# Design review: a nanobody against an Mth938 domain-containing protein

The target is an Mth938 domain-containing protein from a bony vertebrate, or possibly one domain of it.

Target sequence: MTSPEIASLSWGQMKVKGSNTTYKDCKVWPGGSRTWDWRETGTEHSPGVQPADVKEVVEKGVQTLVIGRGMSEALKVPSSTVEYLKKHGIDVRVLQTEQAVKEYNALVAQGVRVGGVFHSTC

Starting nanobody: EVQLVESGGGVVQPGRSLRLSCAASGFTLGDYEMHWVRQAPGKGLEWIGNIDYSGKIYYNPSLKSLVTISRDDSTNTLYLQMNSLRAEDTAIYYCARDDESDSSYGGGSGGIDSWGKGTLVTVSS

Backbone model:
Amino acid sequence: MTSPEIASLSWGQMKVKGSNTTYKDCKVWPGGSRTWDWRETGTEHSPGVQPADVKEVVEKGVQTLVIGRGMSEALKVPSSTVEYLKKHGIDVRVLQTEQAVKEYNALVAQGVRVGGVFHSTC
Amino acid sequence: EVQLVESGGGVVQPGRSLRLSCAASGFTLGDYEMHWVRQAPGKGLEWIGNIDYSGKIYYNPSLKSLVTISRDDSTNTLYLQMNSLRAEDTAIYYCARDDESDSSYGGGSGGIDSWGKGTLVTVSS
């Protein structure tokens, strides 16, 4: 299965090719996407993205995981989450969400098994 | 019926200050996360900051020194104070309600469900 292209991004709205859902917060992986629901893990902007938030994407078998930390970079990504990803041999890219989407789509075009978690508001 | 009405925009000279208001009706501001967002001509939306339901305020780091968000619960009104205005601050300014009604214990995955029509601020000599 291939990683789906992110079809559009604007503040508070993301669309993923092959999905009918418009996302505010989104998980993507080779073959799929779904809403990134922070209530499932108890995530907040600070201390930020938890290992539990990325675990589902990791388990899909990705080479690279892109984290979009918000349009204004308000979402923190603590070192514990980065180290979790490194322990699983995953190349992690933590970026402002516009830059994150560009990086993710470039990796899709290269045929990389890329996944991500994206925050499209602050 | 939920309504958000922004006001206080207009033409101002560079270096001046301006206070924008967002009058809310049909809901209580303190029950929702509220955002200020702006859109400059020909540009995408830029987040300015928010106030959550507990009253905690977060700002876009690039604008933090220039803006102050406050809320008056007695008048159900949200405010944006802008200082030292520059030509690049010319934009339509919106307030927006974040739909967090399902999220009892955290920030998150709600959507923006209500927008005002905006108020235009033009910074020009």

The site on the target is mostly loops, including Trp11, Gly12, Thr22 to Lys24, Glu44 and His45, with Gln13 and Thr35 on strands. Numbering runs sequentially along each chain, with no antibody scheme. All complexes here are computed models, and all outcomes are predictions drawn from them, not measurements.

Each mutant is built on and compared with the template, the best design so far. The first template is the starting nanobody, which has no reliable modeled placement on the target.

## 1. Positions 99 and 111

In the binder's CDR3 loop, serine goes in place of Asp99 and proline in place of Gly111, neither having defined contacts. The prediction is essentially unchanged, and the template stays. The mutant also lacks a reliable placement, leaving no contacts to interpret.

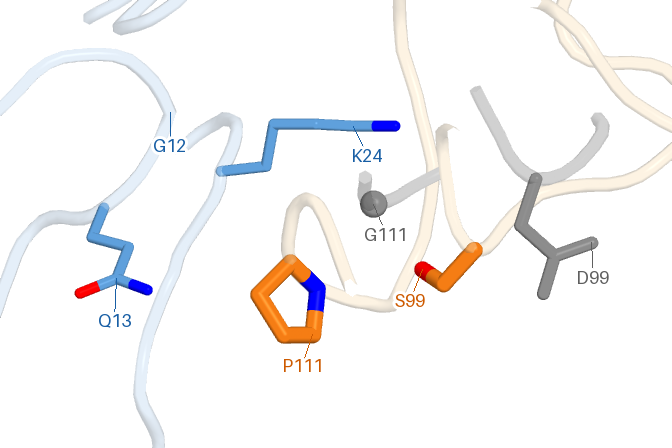
Proline in place of Gly111 and serine in place of Asp99, with old side chains gray, new ones orange, and target Gly12, Gln13 and Lys24 blue. Throughout, dashed lines are the polar contacts of just the one model drawn; the description keeps to bonds found in a majority of the models.

## 2. Positions 111 and 112

The still unplaced CDR3 takes histidine in place of Gly111 and valine in place of Ile112. A predicted gain makes this the template.

His111 rests against target Gln13 and Thr22. Val112 sits against target Trp11 and Gly12, hydrogen bonding backbone to backbone with Gly12 and making a backbone hydrogen bond to Gln13. The smaller valine may let the backbones meet while histidine adds contact surface, but their shares cannot be separated.

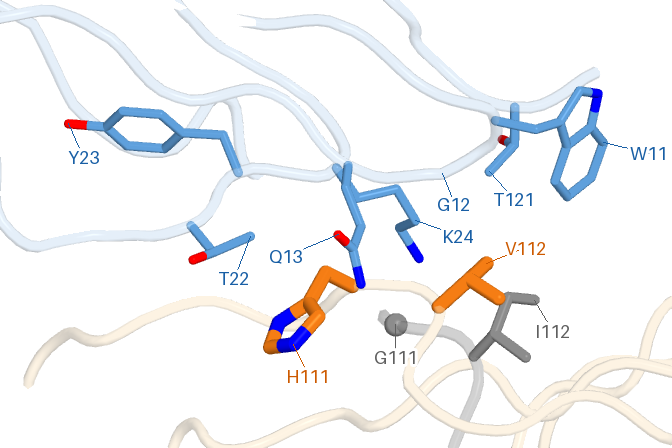
Valine in place of Ile112 and histidine in place of Gly111, with target Trp11, Gly12, Gln13 and Thr22.

## 3. Positions 111 and 112

This mutant has asparagine in place of His111, which meets target Gln13 and Thr22, and phenylalanine in place of Val112, which meets target Trp11 and Gly12. The predicted loss is large. No dependable placement remains, perhaps because the bulky ring holds the backbones apart, though either change could contribute.

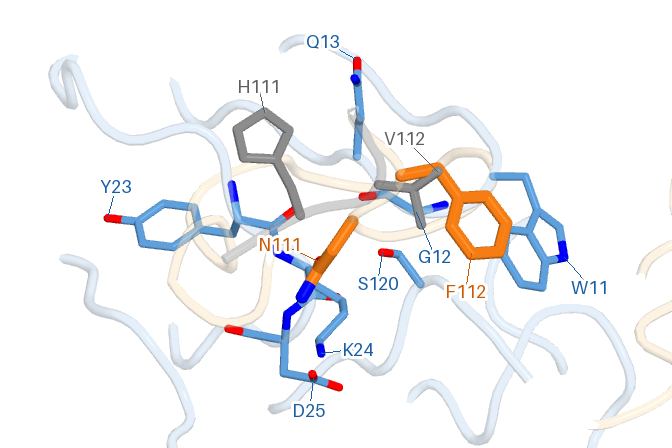
Asparagine in place of His111 and phenylalanine in place of Val112, overlaid on the template's pose with target Trp11, Gly12 and Gln13.

## 4. Positions 58 and 109

CDR2 takes aspartate in place of Tyr58, which has no consistent contact, and CDR3 takes tyrosine in place of Ser109, which grazes target Thr35. The result is a large predicted gain, and both changes carry forward.

Asp58 lightly contacts target His45, and Tyr109 lies against target Thr35. A carboxylate can accept a hydrogen bond from histidine, and a ring offers more surface than serine, so either might help.

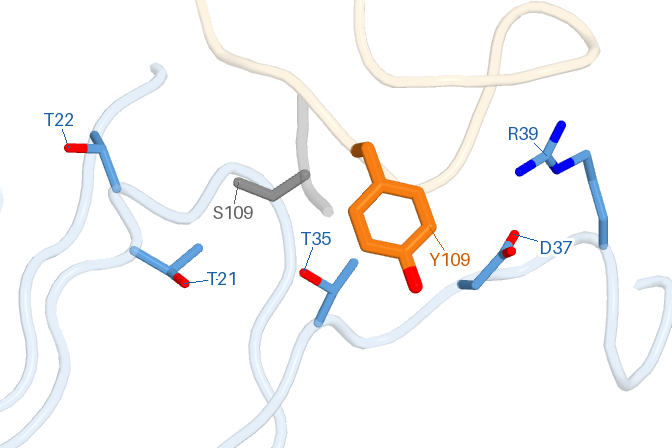
Tyrosine in place of Ser109, with target Thr22, Thr35 and Asp37.

## 5. Position 33

CDR1 has valine in place of Glu33, which just reaches target Lys24. This change alone brings a large predicted loss. The binder's placement becomes uncertain, suggesting that charge attraction to the lysine matters more than the light contact implies.

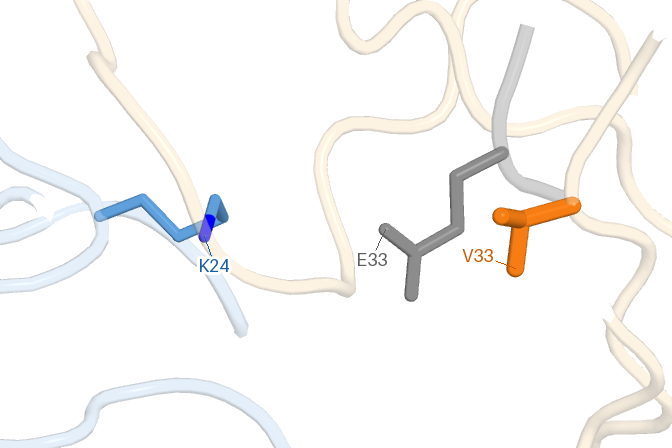
Valine in place of Glu33, with target Lys24.

## 6. Positions 107 and 109

CDR3 carries glutamate in place of Gly107, whose backbone hydrogen bonds to target Arg39, and glutamine in place of Tyr109, which covers target Thr35. The prediction holds about level, and neither change is kept. Each new residue only brushes the same partner, so the original contacts seem dispensable.

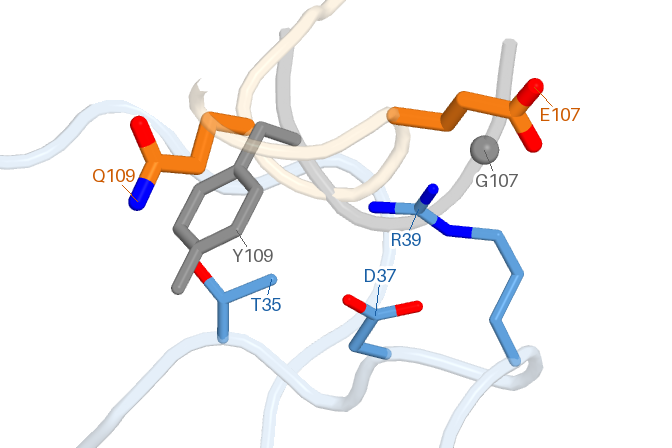
Glutamine in place of Tyr109 and glutamate in place of Gly107, with target Thr35, Asp37 and Arg39.

## 7. Positions 35 and 112

The binder has tryptophan in place of His35 in CDR1 and serine in place of Val112. Both old residues lean on target Trp11. A large loss is predicted, with no settled placement. Crowding at 35, reduced nonpolar contact at 112, or both could spoil the fit around that ring.

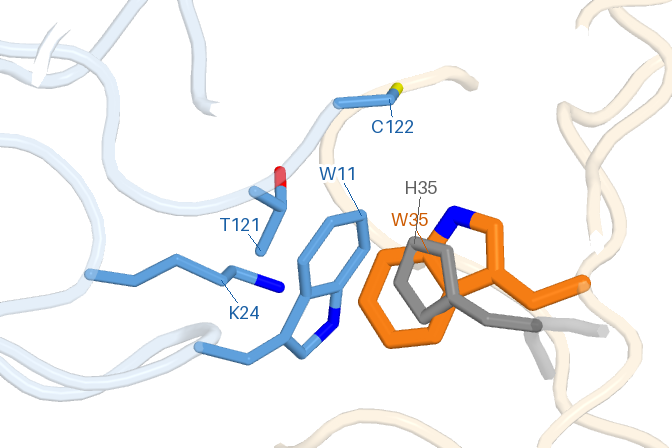
Tryptophan in place of His35, with target Trp11, Lys24, Thr121 and Cys122.

## 8. Positions 56 and 111

Proline stands in place of Lys56, the CDR2 salt-bridge partner of target Glu44, and glycine in place of His111, which contacts target Gln13 and Thr22. Together they give a large predicted loss. The complex is no longer well defined, plausibly because both changes remove contacting side chains and alter backbone flexibility.

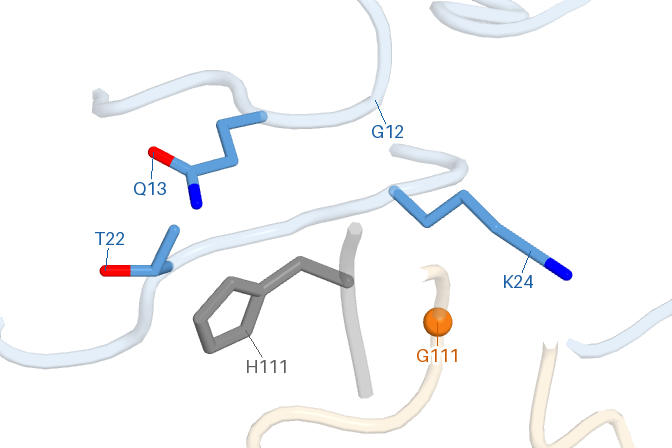
Glycine in place of His111, with target Gln13 and Thr22.

## 9. Positions 107 and 112

CDR3 takes alanine in place of Gly107, hydrogen bonded to target Arg39, and glutamate in place of Val112, seated against target Trp11 and Gly12. The mutant shows a large predicted loss and cannot be placed reliably. Burying a charge beside the tryptophan is a likely cost, though alanine may contribute.

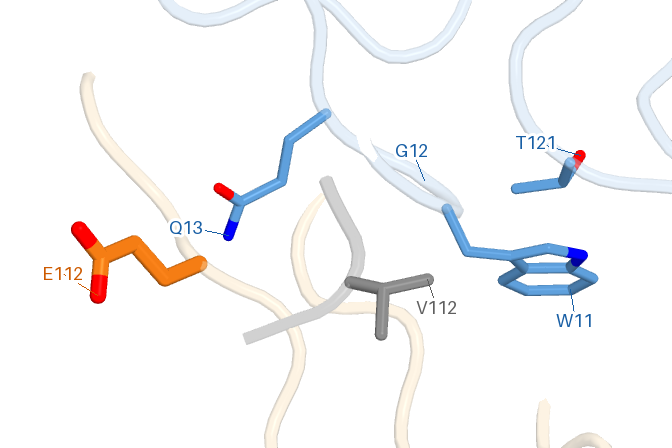
Glutamate in place of Val112, overlaid on the template's pose with target Trp11, Gly12 and Gln13.

## 10. Positions 109 and 111

Serine goes in place of Tyr109, which lies on target Thr35, and asparagine in place of His111, which adjoins target Gln13 and Thr22. Neither a clear gain nor a clear loss is predicted, and the template stays.

Asn111 keeps both neighbors and hydrogen bonds to Gln13. Ser109 meets target Thr21, while binder Gly108 gains a backbone hydrogen bond to Thr35. An amide apparently can stand in for histidine here.

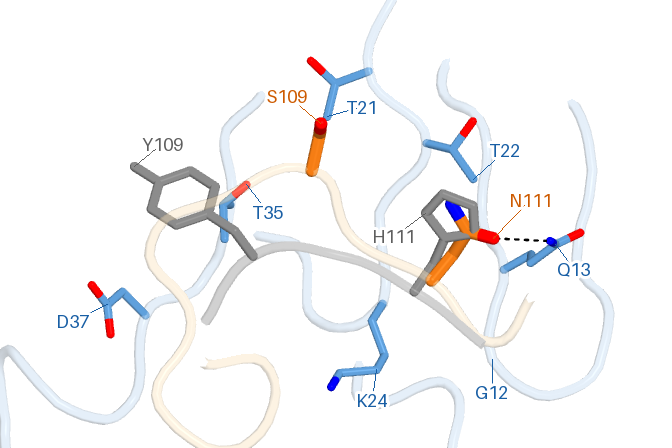
Asparagine in place of His111 and serine in place of Tyr109, with target Gln13, Thr21, Thr22 and Thr35.

## 11. Positions 33 and 56

This mutant carries arginine in place of Glu33, near target Lys24, and histidine in place of Lys56, paired with target Glu44. A large predicted loss follows, and the placement is uncertain. Both changes probably weaken charge matching, since arginine would repel the lysine and histidine is mostly neutral.

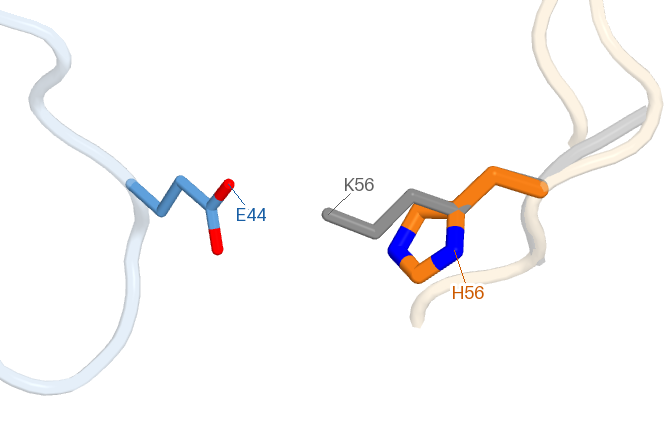
Histidine in place of Lys56, overlaid on the template's pose with target Glu44.

## 12. Positions 52 and 111

CDR2 has tyrosine in place of Asp52, which lacks a regular partner, and CDR3 has asparagine in place of His111, beside target Gln13 and Thr22. The outcome is a large predicted loss.

Tyr52 hydrogen bonds to target His45, but Asn111 only skims target Thr22 and Lys24. Binder Val112 loses its contacts with target Gly12 and Gln13, backbone bonds included. Since mutant 10 tolerates asparagine, the tyrosine may be shifting the binder out of register.

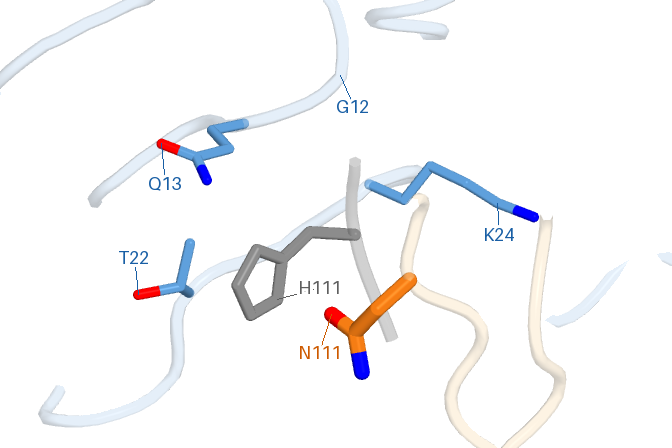
Asparagine in place of His111, with target Gly12, Gln13, Thr22 and Lys24.

## 13. Position 35

The sole change is asparagine in place of His35, which presses against target Trp11. It produces a large predicted loss, leaving no trustworthy placement. Considering mutant 7 too, histidine's ring may fill a space that asparagine underfills and tryptophan overfills.

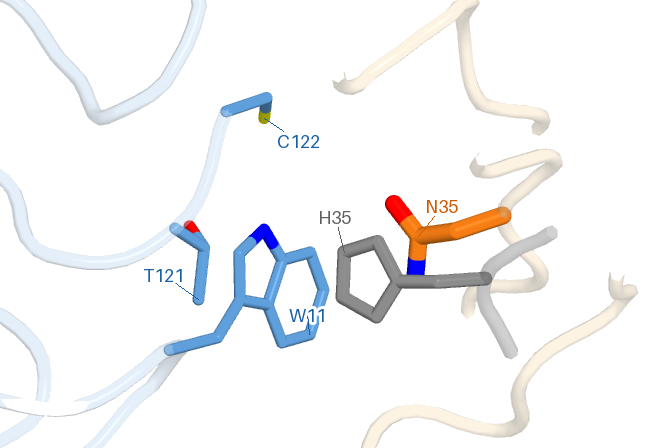
Asparagine in place of His35, with target Trp11, Thr121 and Cys122.

## 14. Positions 109 and 112

Glutamate appears in place of Tyr109, which touches target Thr35, and isoleucine in place of Val112, which engages target Trp11, Gly12 and Gln13. The pair incurs a large predicted loss.

Glu109 grazes target Thr22. Ile112 contacts target Trp11 and Thr121 but lacks valine's backbone bonds. Even one extra carbon may obstruct the pairing, although the new charge could also hurt.

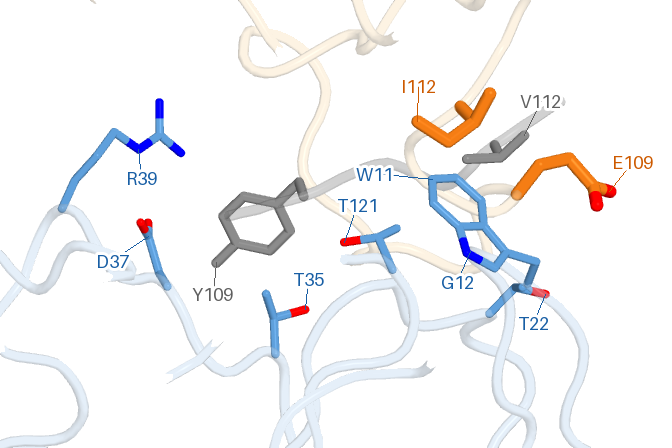
Isoleucine in place of Val112 and glutamate in place of Tyr109, with target Trp11, Gly12, Thr22, Thr35 and Thr121.

## 15. Position 99

CDR3 takes serine in place of Asp99, which makes no lasting target contact. There is a predicted gain, and this mutant becomes the template. Ser99 has no lasting contact either, so contacts do not explain the result. It may favor a suitable loop shape, a benefit not seen alongside proline in mutant 1.

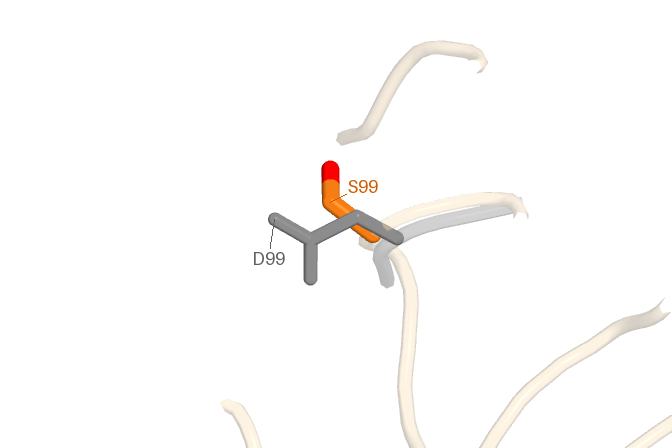
Serine in place of Asp99, with no target residue near enough to draw.

## 16. Positions 53 and 112

Arginine goes in place of Tyr53, a CDR2 residue without a consistent partner, and serine in place of Val112, against target Trp11 and Gly12. The predicted loss is large, and the placement is unresolved. Serine is suspect because mutant 7 shares it, but neither mutant isolates it.

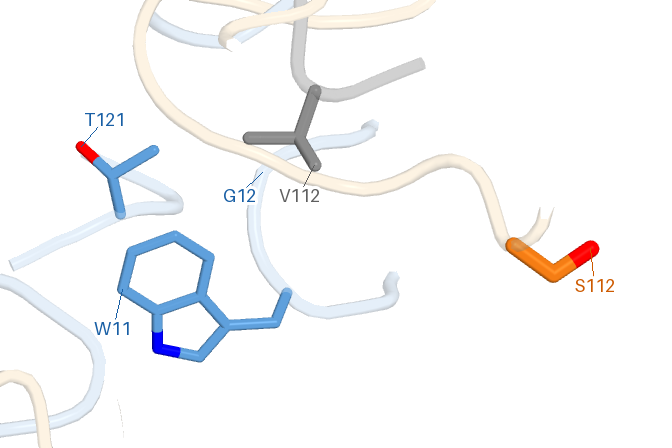
Serine in place of Val112, overlaid on the template's pose with target Trp11, Gly12 and Thr121.

## 17. Position 112

Here the only change is serine in place of Val112, the neighbor of target Trp11 and Gly12. By itself it causes a large predicted loss, with no reliable placement. Serine offers the same backbone groups, so valine's nonpolar contact and preference for an extended backbone probably support the pairing.

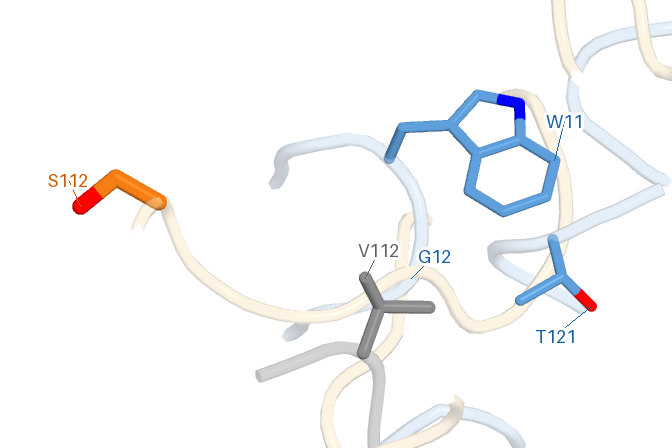
Serine in place of Val112, superimposed on the template's pose with target Trp11, Gly12 and Thr121.

## 18. Position 109

CDR3 has serine in place of Tyr109, which rests on target Thr35. The prediction hardly moves, and the template keeps tyrosine. Ser109 makes only glancing contact with target Thr22 and Thr35. The ring thus seems optional, pointing to the change at 58 as the likelier source of mutant 4's predicted gain.

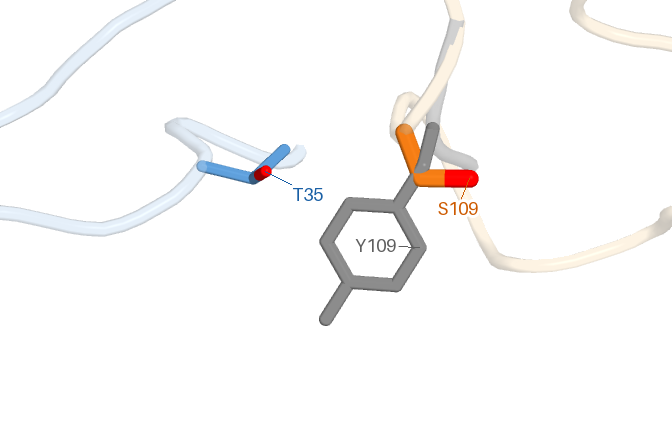
Serine in place of Tyr109, with target Thr35.

## The resulting design and what the target favors

Mutant 15 is the overall best, with a confidently modeled interface and a large predicted gain over the start. It carries Asp58, Ser99, Tyr109, His111 and Val112.

Final sequence: EVQLVESGGGVVQPGRSLRLSCAASGFTLGDYEMHWVRQAPGKGLEWIGNIDYSGKIDYNPSLKSLVTISRDDSTNTLYLQMNSLRAEDTAIYYCARDSESDSSYGGGYGHVDSWGKGTLVTVSS

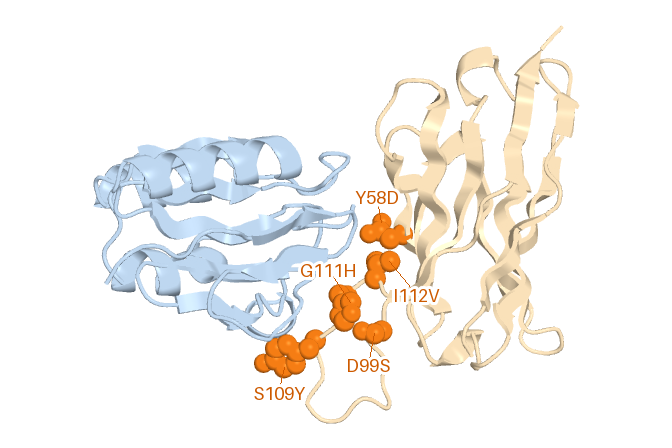
The whole final complex, with the target pale blue, the binder pale orange and side chains that differ from the start as orange spheres.

The predictions favor a binder that surrounds target Trp11, here with His35, Val112 and the unvaried framework residues Val37, Leu45, Trp47 and Trp115. They also favor CDR3 backbone pairing, from binder Val112 to target Gly12 and binder Gly110 to target Lys24. Position 112 appears to need a small, branched, nonpolar side chain, 35 a histidine-sized ring, and 111 a polar group reaching target Gln13 and Thr22.

Around this core, the models favor acids at binder 33 and 98, which form salt bridges with target Lys24 in the final complex, and at 58, which hydrogen bonds to target His45. Serine is preferred to aspartate at binder 99, while 109 accepts several uncharged residues.

The clearest changes to avoid are valine at 33, asparagine at 35 and serine at 112, each a large predicted loss alone. Paired changes argue less firmly against larger or charged residues at 112, glycine at 111, bulk at 35 or 52, and replacing binder Lys56.